A tyrosine on a short helix lay at the centre of the site, with a second tyrosine one turn away and a phenylalanine and several polar residues on neighbouring loops. The target was the PAN domain of CES101, a G-type lectin S-receptor-like serine/threonine-protein kinase from Arabidopsis thaliana, and its partner was an 86-residue minibinder.

Target sequence: CSRFGYTFRETVSPSAENGFVFNEIGRRLSSYDCYVKCLQNCSCVAYASTNGDGTGCEIWNTDPTNENSASHHPRTIYIRIKG

Starting binder sequence: NKLEEGEALIERYIRENESIEKGQKLLNWIYKNIMGLLRPQAQGIVNAIQRVVDDDGLSEKEKKILVREGFMHLLKEIRKMIAAQQ

Modelled complex:
């Protein structure tokens, strides 16, 4: 899919859960790796780090900020928008 | 110090929207001069930029966009590290 005309908006969401978590053998994914993985997936609408140091990668095919979640653990989420 | 030199080189690369060839030269400098000083997150970013440069499945236009974005991510991490030194 095309990477042109897309960007990501940073937001803080209290409810982001149940995404697809990448588990790379032998290394931890950087925040930039996660950005690239989401860009390369036509269905990806959001990504986030899974670790406090900014490593780890979780992605969503449905905007996680619109889900009714009981989670009270806020996360920084990057939402795909057409730029 | 070397981190501050790296910050300046990366900032210039981003500002001037330089070529993939110059991006590779910047990566080579980073590996030689500051890789050992970087936190693991920043090291991961450097390695990921190198993987983009080496990805034969990407067009030159795609590589230029992604490499520039990668250096922007790296610059943010380097600036955090410099602030922590002061």
């Amino acid at each position: 899919c095309s990477r042109f005309g897309y960007t990501f908006r940073e937001t803080v969401s209290p409810s982001a859960e149940n995404g697809f978590v990448f588990n790379e053998i032998g290394r931890r994914l950087s925040s930039y790796d996660c950005y690239v993985k989401c860009l390369q997936n036509c269905s990806c609408v959001a990504y986030a780090s899974t670790n406090g140091d900014g490593t780890g990668c979780e992605i969503w095919n449905t905007d996680p900020t619109n889900e009714n979640s009981a989670s009270h653990h806020p996360r920084t989420i990057y939402i795909r928008i057409k730029g | 110090n070397k981190l501050e030199e790296g910050e300046a080189l990366i900032e210039r690369y981003i500002r001037e929207n330089e070529s993939i060839e110059k991006g590779q030269k910047l990566l080579n400098w980073i590996y030689k001069n500051i890789m050992g000083l970087l936190r693991p997150q920043a090291q991961g970013i450097v390695n990921a930029i190198q993987r983009v440069v080496d990805d034969d499945g990407l067009s030159e236009k795609e590589k230029k966009i992604l490499v520039r974005e990668g250096f922007m991510h790296l610059l943010k991490e380097i600036r955090k590290m410099i602030a922590a030194q002061q």

All structures and binding outcomes described here were computational predictions, and none was measured.

At the start, binder helix 3 laid I45, A48, I49 and V52 against the central tyrosine, target Y32, while Q41 hydrogen-bonded to target S31 and R51 formed a salt bridge with target D33. Binder helix 4 placed K61 and I65 on target F4, E69 on target Y35, and H73 on both tyrosines. Every mutation was made in the binder, on the best design so far, here called the reference.

The Q41K, A48R and K61R substitutions together reduced predicted affinity for the target. The original residues had met target S31, G54 and T55 (Q41), Y32 (A48) and F4 (K61), but the mutant could not be placed reliably on the site. Long cationic side chains may have fitted poorly at 41 or 48, although no single mutation could be blamed.

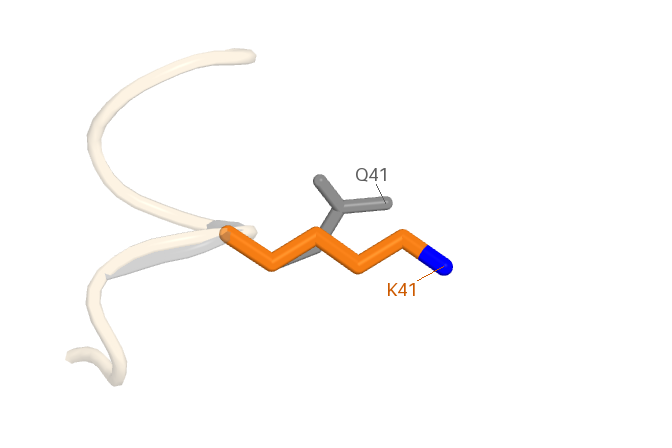
Q41K, with the old binder laid onto the new pose; close-ups show the old side chain gray, the new one orange and target residues blue, though none is near enough to draw here. The close-ups each come from a single predicted structure, whose polar contacts are dashed; the discussion ignores those that don't recur across predictions.

As far as modelled binding went, the combination of A48G, V52I and E69I was highly beneficial. G48 only grazed target Y32 and D33, while I52 kept the contact with target Y32 and I69 that with target Y35. Binder L66 gained packing on target F4, and binder H73 a hydrogen bond to target S31. Redistributing bulk around the tyrosines may have seated the helices better. The mutant became the reference, with all three mutations carried forward.

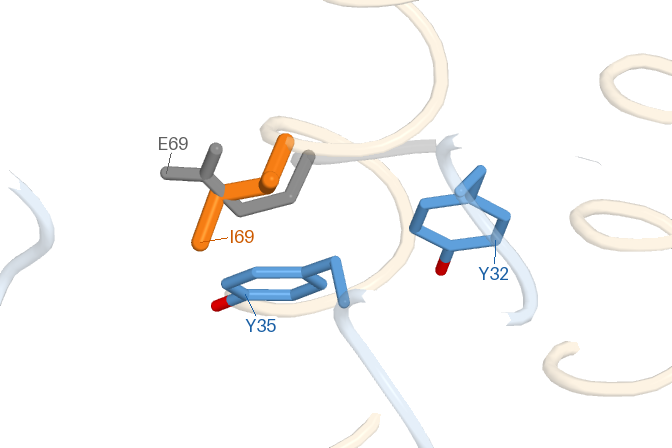
E69I beside target Y32 and Y35.

When it came to the reversion I69E, predicted binding stayed about where it was. Glutamate rested on target Y35 as isoleucine had, presumably through its methylene groups, and binder H73 exchanged its contacts with target S31 for packing on Y35. Isoleucine at 69 therefore seemed unnecessary for the preceding gain, though the reference retained it.

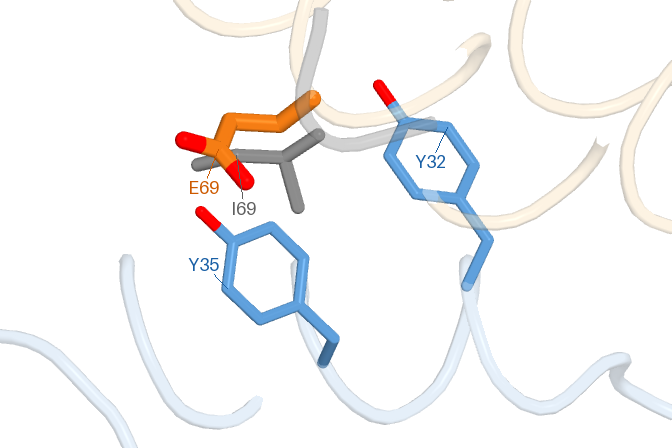
I69E beside target Y32 and Y35.

With Q41S, G48V and I52Y, the binder was expected to bind the target far less avidly. No dependable bound arrangement emerged. Serine may have been too short to replace the hydrogen bonds from Q41 to target S31 and G54, and the larger residues at 48 and 52 may have crowded target Y32, but these effects could not be separated.

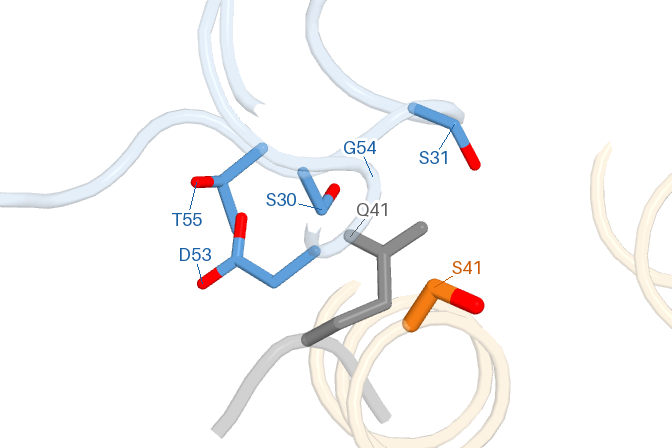
Q41S with target S30, S31, D53, G54 and T55.

The I69L substitution sharply reduced computed affinity. Leucine still lay on target Y35, but contacts shifted elsewhere: binder I49 left target Y32, and binder Q41 moved its packing from target G54 to T55. These small changes did not explain so large a loss, especially as glutamate had been tolerated. Even an exchange between isomers could not be assumed harmless.

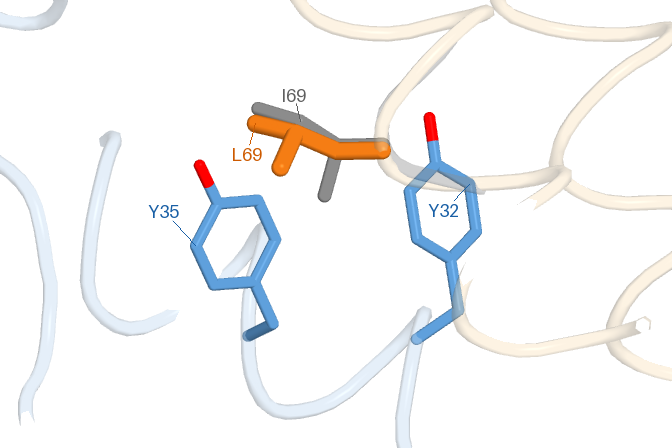
I69L beside target Y32 and Y35.

For predicted binding to the target, Q41N was beneficial. Asparagine preserved the hydrogen bonds to target S31, including that to its backbone, gave up the one to the backbone of target G54, and added packing on target T55. Binder H73 meanwhile shifted from target S31 to Y35. An amide shorter by one methylene apparently fitted these loops more comfortably, and N41 entered the reference.

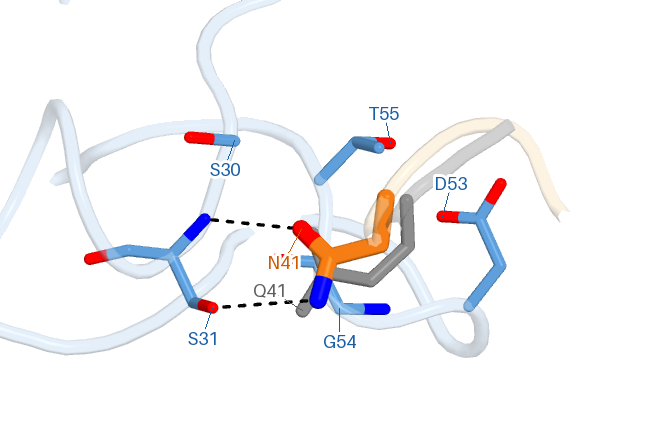
Q41N with target S30, S31, D53, G54 and T55.

In the case of E16L, G48A, I69T and H73F, modelled binding got slightly better. Position 16 made no lasting contact, A48 restored packing on target Y32, and T69 stayed on target Y35. F73 touched target S31 as well as both tyrosines, and its less polar ring plausibly suited that aromatic surface, although its contribution was not isolated. All four mutations passed into the new reference.

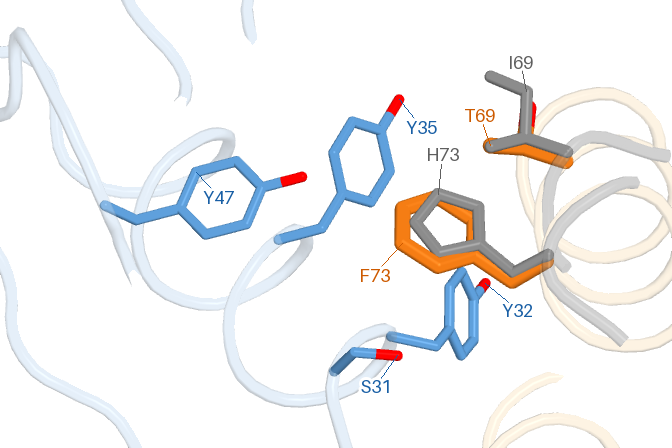
H73F and I69T with target S31, Y32, Y35 and Y47.

With G70W, the binder was predicted to hold the target much less avidly. G70 had just brushed target Y32, and the tryptophan mutant yielded no trustworthy model of the complex. A glycine facing an interface can matter for the space it leaves, and an indole probably took up room that the tyrosine needed.

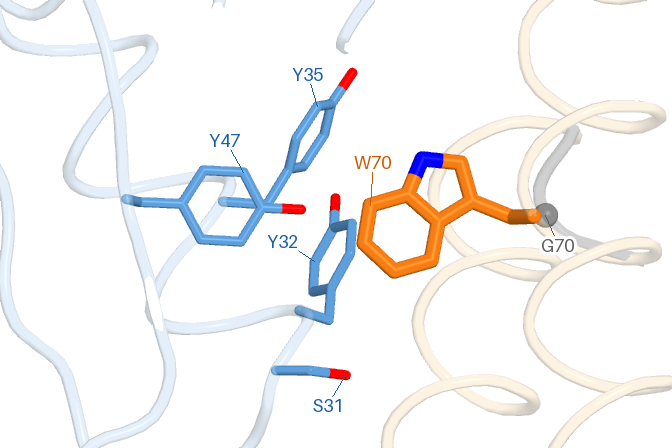
G70W, with the old binder laid onto the new pose, near target S31, Y32, Y35 and Y47.

The I78V substitution was neutral with respect to predicted affinity. Neither residue at this helix 4 position engaged the target steadily, which probably made the methyl group dispensable. Binder R51 drew away from target R27, and binder I52 from target Y32, without evident net cost. The reference was unchanged.

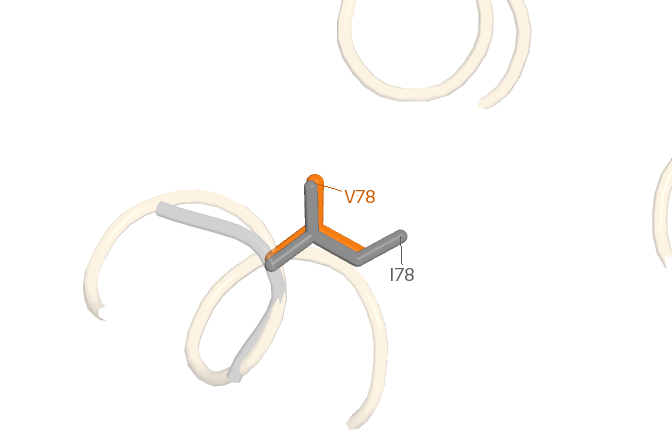
I78V, with no target residue close enough to draw.

As far as computed binding went, E62N was neutral and was not retained. Both side chains leaned on target F4, and binder M72 picked up a contact with target Y6. The packing against the phenylalanine apparently did not depend on a negative charge at 62.

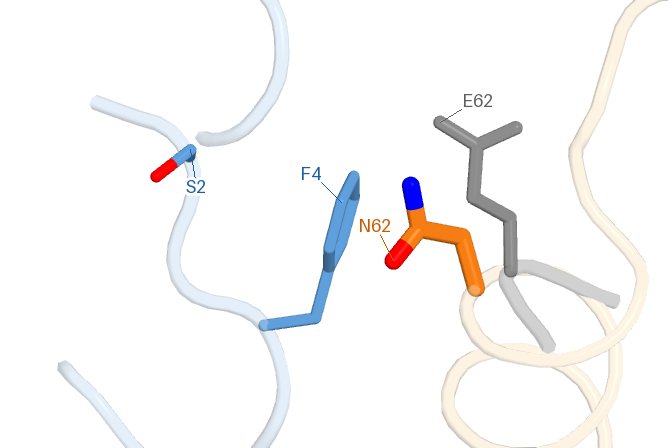
E62N beside target S2 and F4.

When A48G, G57S, T69P and Q85M were combined, predicted binding remained much the same, and the reference stood. Positions 57 and 85 had no persistent partner on the target. G48 loosened its contact with target Y32 while binder I49 gained one, perhaps in compensation. Proline, usually disruptive within a helix, still met target Y35 in this model.

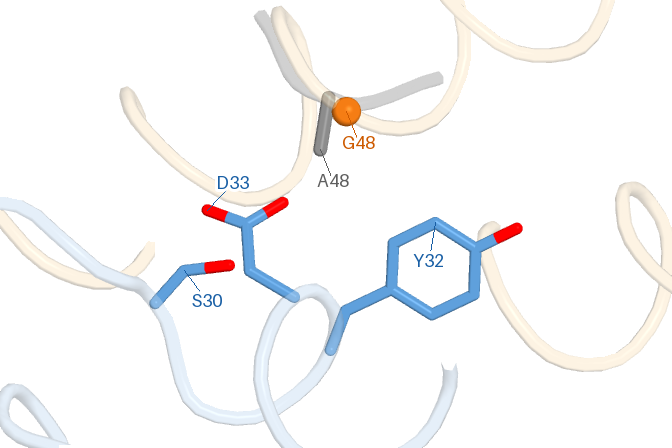
A48G with target S30, Y32 and D33.

With N28D, D56P and I78V, the binder was expected to bind about as before. These positions, in helix 2, a loop and helix 4 respectively, made no steady contact with the target in either form, which probably accounted for their tolerance. Target Y32 gained a contact from binder T69 and lost one from binder I52. None of the mutations was kept.

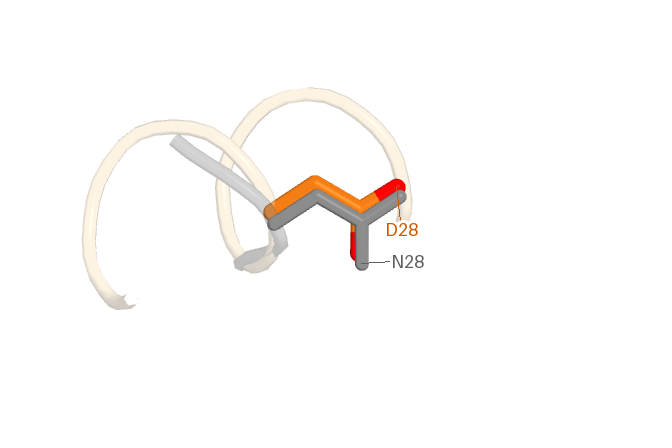
N28D, with no target residue close enough to draw.

The G70I substitution greatly reduced modelled affinity. Isoleucine packed directly on target Y32, but binder I45 lost that ring and binder N41 lost target T55, while binder T69 and M72 took up contacts with target Y6. The added bulk seemed to push the binder into a different seating. Together with G70W, this suggested that helix 4 needed open space at 70 more than it needed another hydrophobic contact.

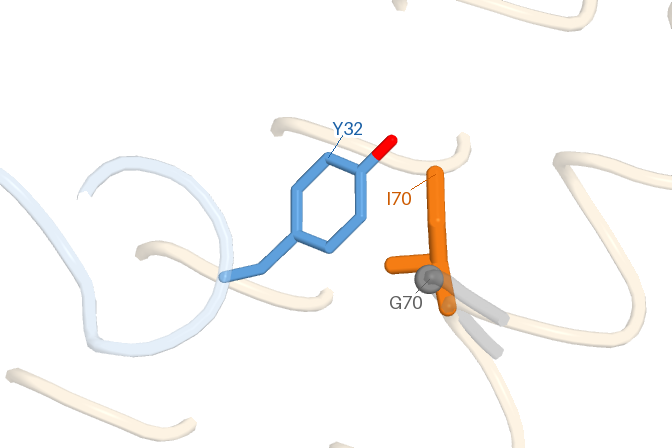
G70I beside target Y32.

In terms of predicted binding, the set of A48H, I49R and L66W was strongly detrimental. H48 added a hydrogen bond to target D33, and W66 spread beyond target F4 to pack on Y32, Y35, V36 and L39. R49, however, lost the light touch of isoleucine on target Y32, and binder N41 left target T55. The new contacts were thus a poor guide to the outcome. Crowding, or a charge at a formerly hydrophobic position, may have outweighed them.

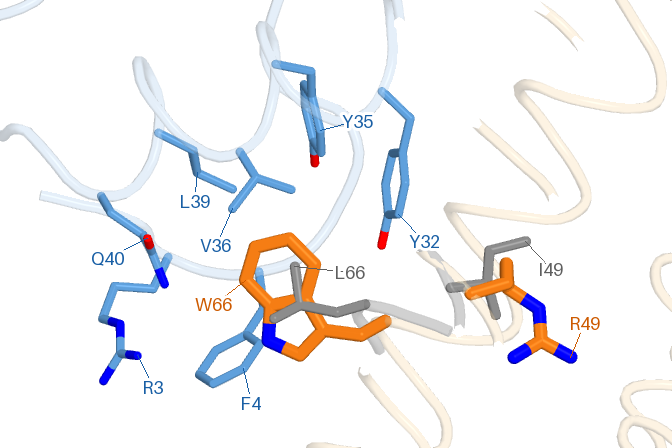
L66W and I49R with target R3, F4, Y32, Y35, V36, L39 and Q40.

When it came to R15E, A48G, K64R and T69E, computed binding held roughly level, leaving the reference in place. Positions 15 and 64 did not engage the target steadily, and binder I49 again met target Y32 as position 48 receded. E69 both packed on target Y35 and hydrogen-bonded to it. Such a bond may gain little at a protein surface, where water competes for both partners.

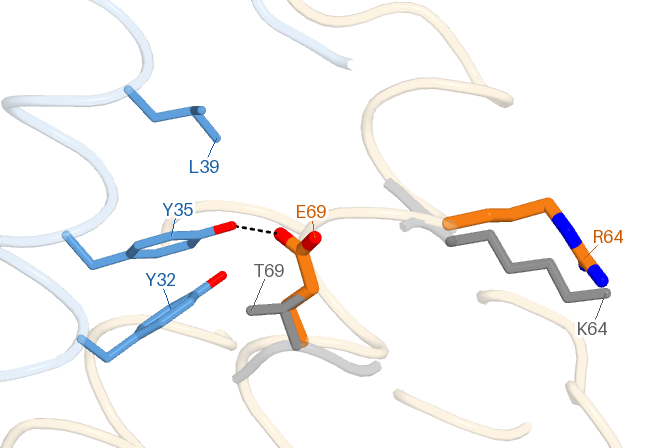
T69E and K64R with target Y32, Y35 and L39.

Carrying I20P, K61A and Q85M, the binder was predicted to bind about as avidly as the reference, which it did not replace. None of these positions held a stable contact before or after mutation. Binder K61 had touched target F4 in the starting design but no longer did so in the reference, so shortening it presumably removed little.

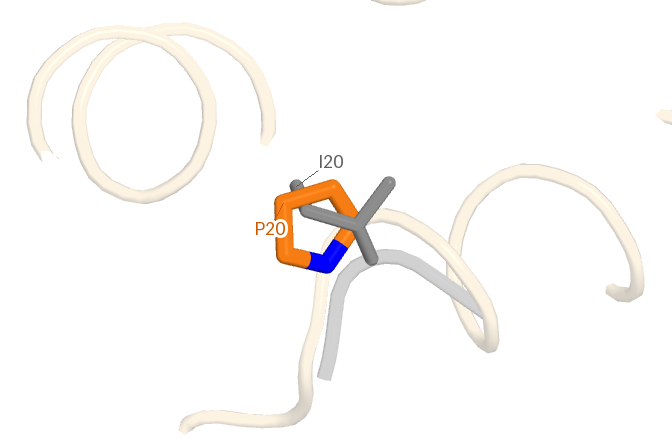
I20P, with no target residue close enough to draw.

The A48G substitution alone was neutral with respect to expected affinity, and alanine was retained. Glycine only skimmed target Y32 and D33, and binder L66 lost its packing on target F4. Either small residue appeared adequate. Since I69E had also been neutral, V52I became the likeliest source of the large gain from A48G, V52I and E69I, although it was never tested alone and the backgrounds differed.

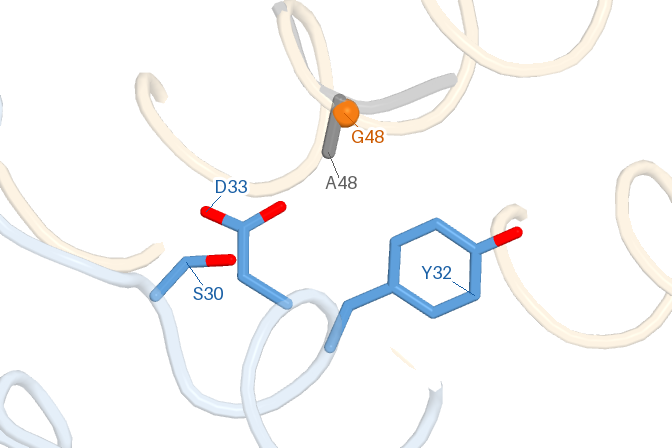
A48G with target S30, Y32 and D33.

As far as modelled binding went, the combination of V67Y, T69D and F73L was detrimental. Y67, like valine, scarcely reached target Y32, and D69 added a hydrogen bond to target Y35. L73 kept target S31 and Y32 but lost Y35, while binder L66 came away from target F4. Removing the ring that spanned both tyrosines was a plausible cause, though the accompanying mutations could have contributed.

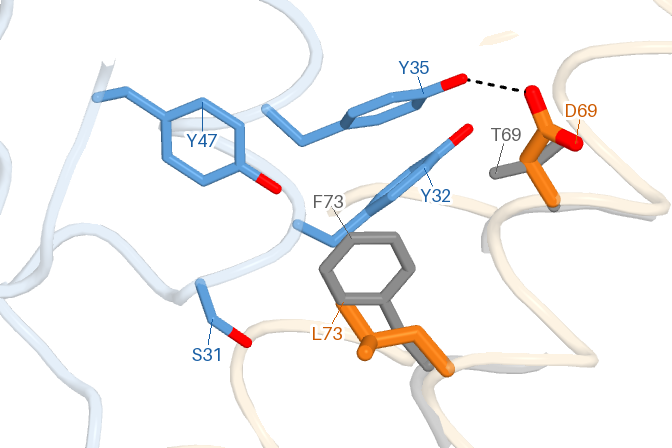
F73L and T69D with target S31, Y32, Y35 and Y47.

The best design overall was the reference bearing E16L, Q41N, V52I, E69T and H73F relative to the start. It was predicted to bind far better than the starting binder, and its interface was modelled with confidence.

Final binder sequence: NKLEEGEALIERYIRLNESIEKGQKLLNWIYKNIMGLLRPNAQGIVNAIQRIVDDDGLSEKEKKILVRTGFMFLLKEIRKMIAAQQ

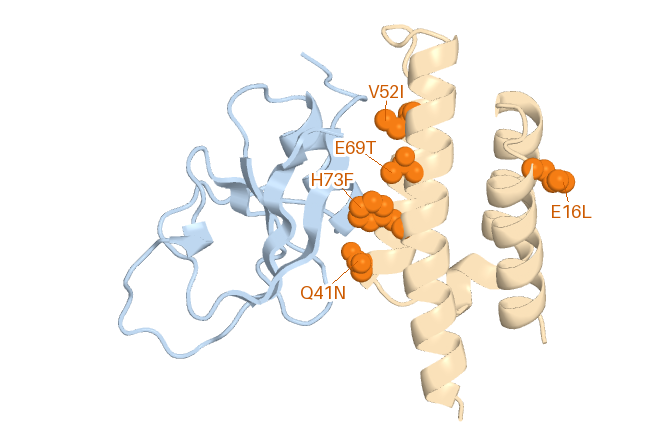
The whole final complex, with the target pale blue, the binder pale orange and the side chains that differ from the start as orange spheres.

Taken together, the predictions favoured a binder that surrounded target Y32 with hydrophobic residues while leaving room for its ring. Binder I45, A48 and I52 packed against it from helix 3, while on helix 4 L66 offered it a backbone hydrogen bond and F73 bridged it to target Y35. At the polar edge, the short amide of binder N41 was preferred to glutamine against target S31, G54 and T55. Binder E62, I65 and L66 covered target F4, with no apparent need for charge at 62. Salt bridges from binder R51 to target D33 and from binder K76 to target E10 completed the interface, although neither was tested directly.

The predictions also favoured glycine at binder position 70 and alanine or glycine at 48. Position 69 accepted threonine, isoleucine or glutamate against target Y35. The clearest things to avoid were bulk at 70 and leucine at 69, each very costly as a single mutation. Larger residues at 48, and loss of the amide at 41 or the ring at 73, were disfavoured less certainly, having appeared only alongside other mutations.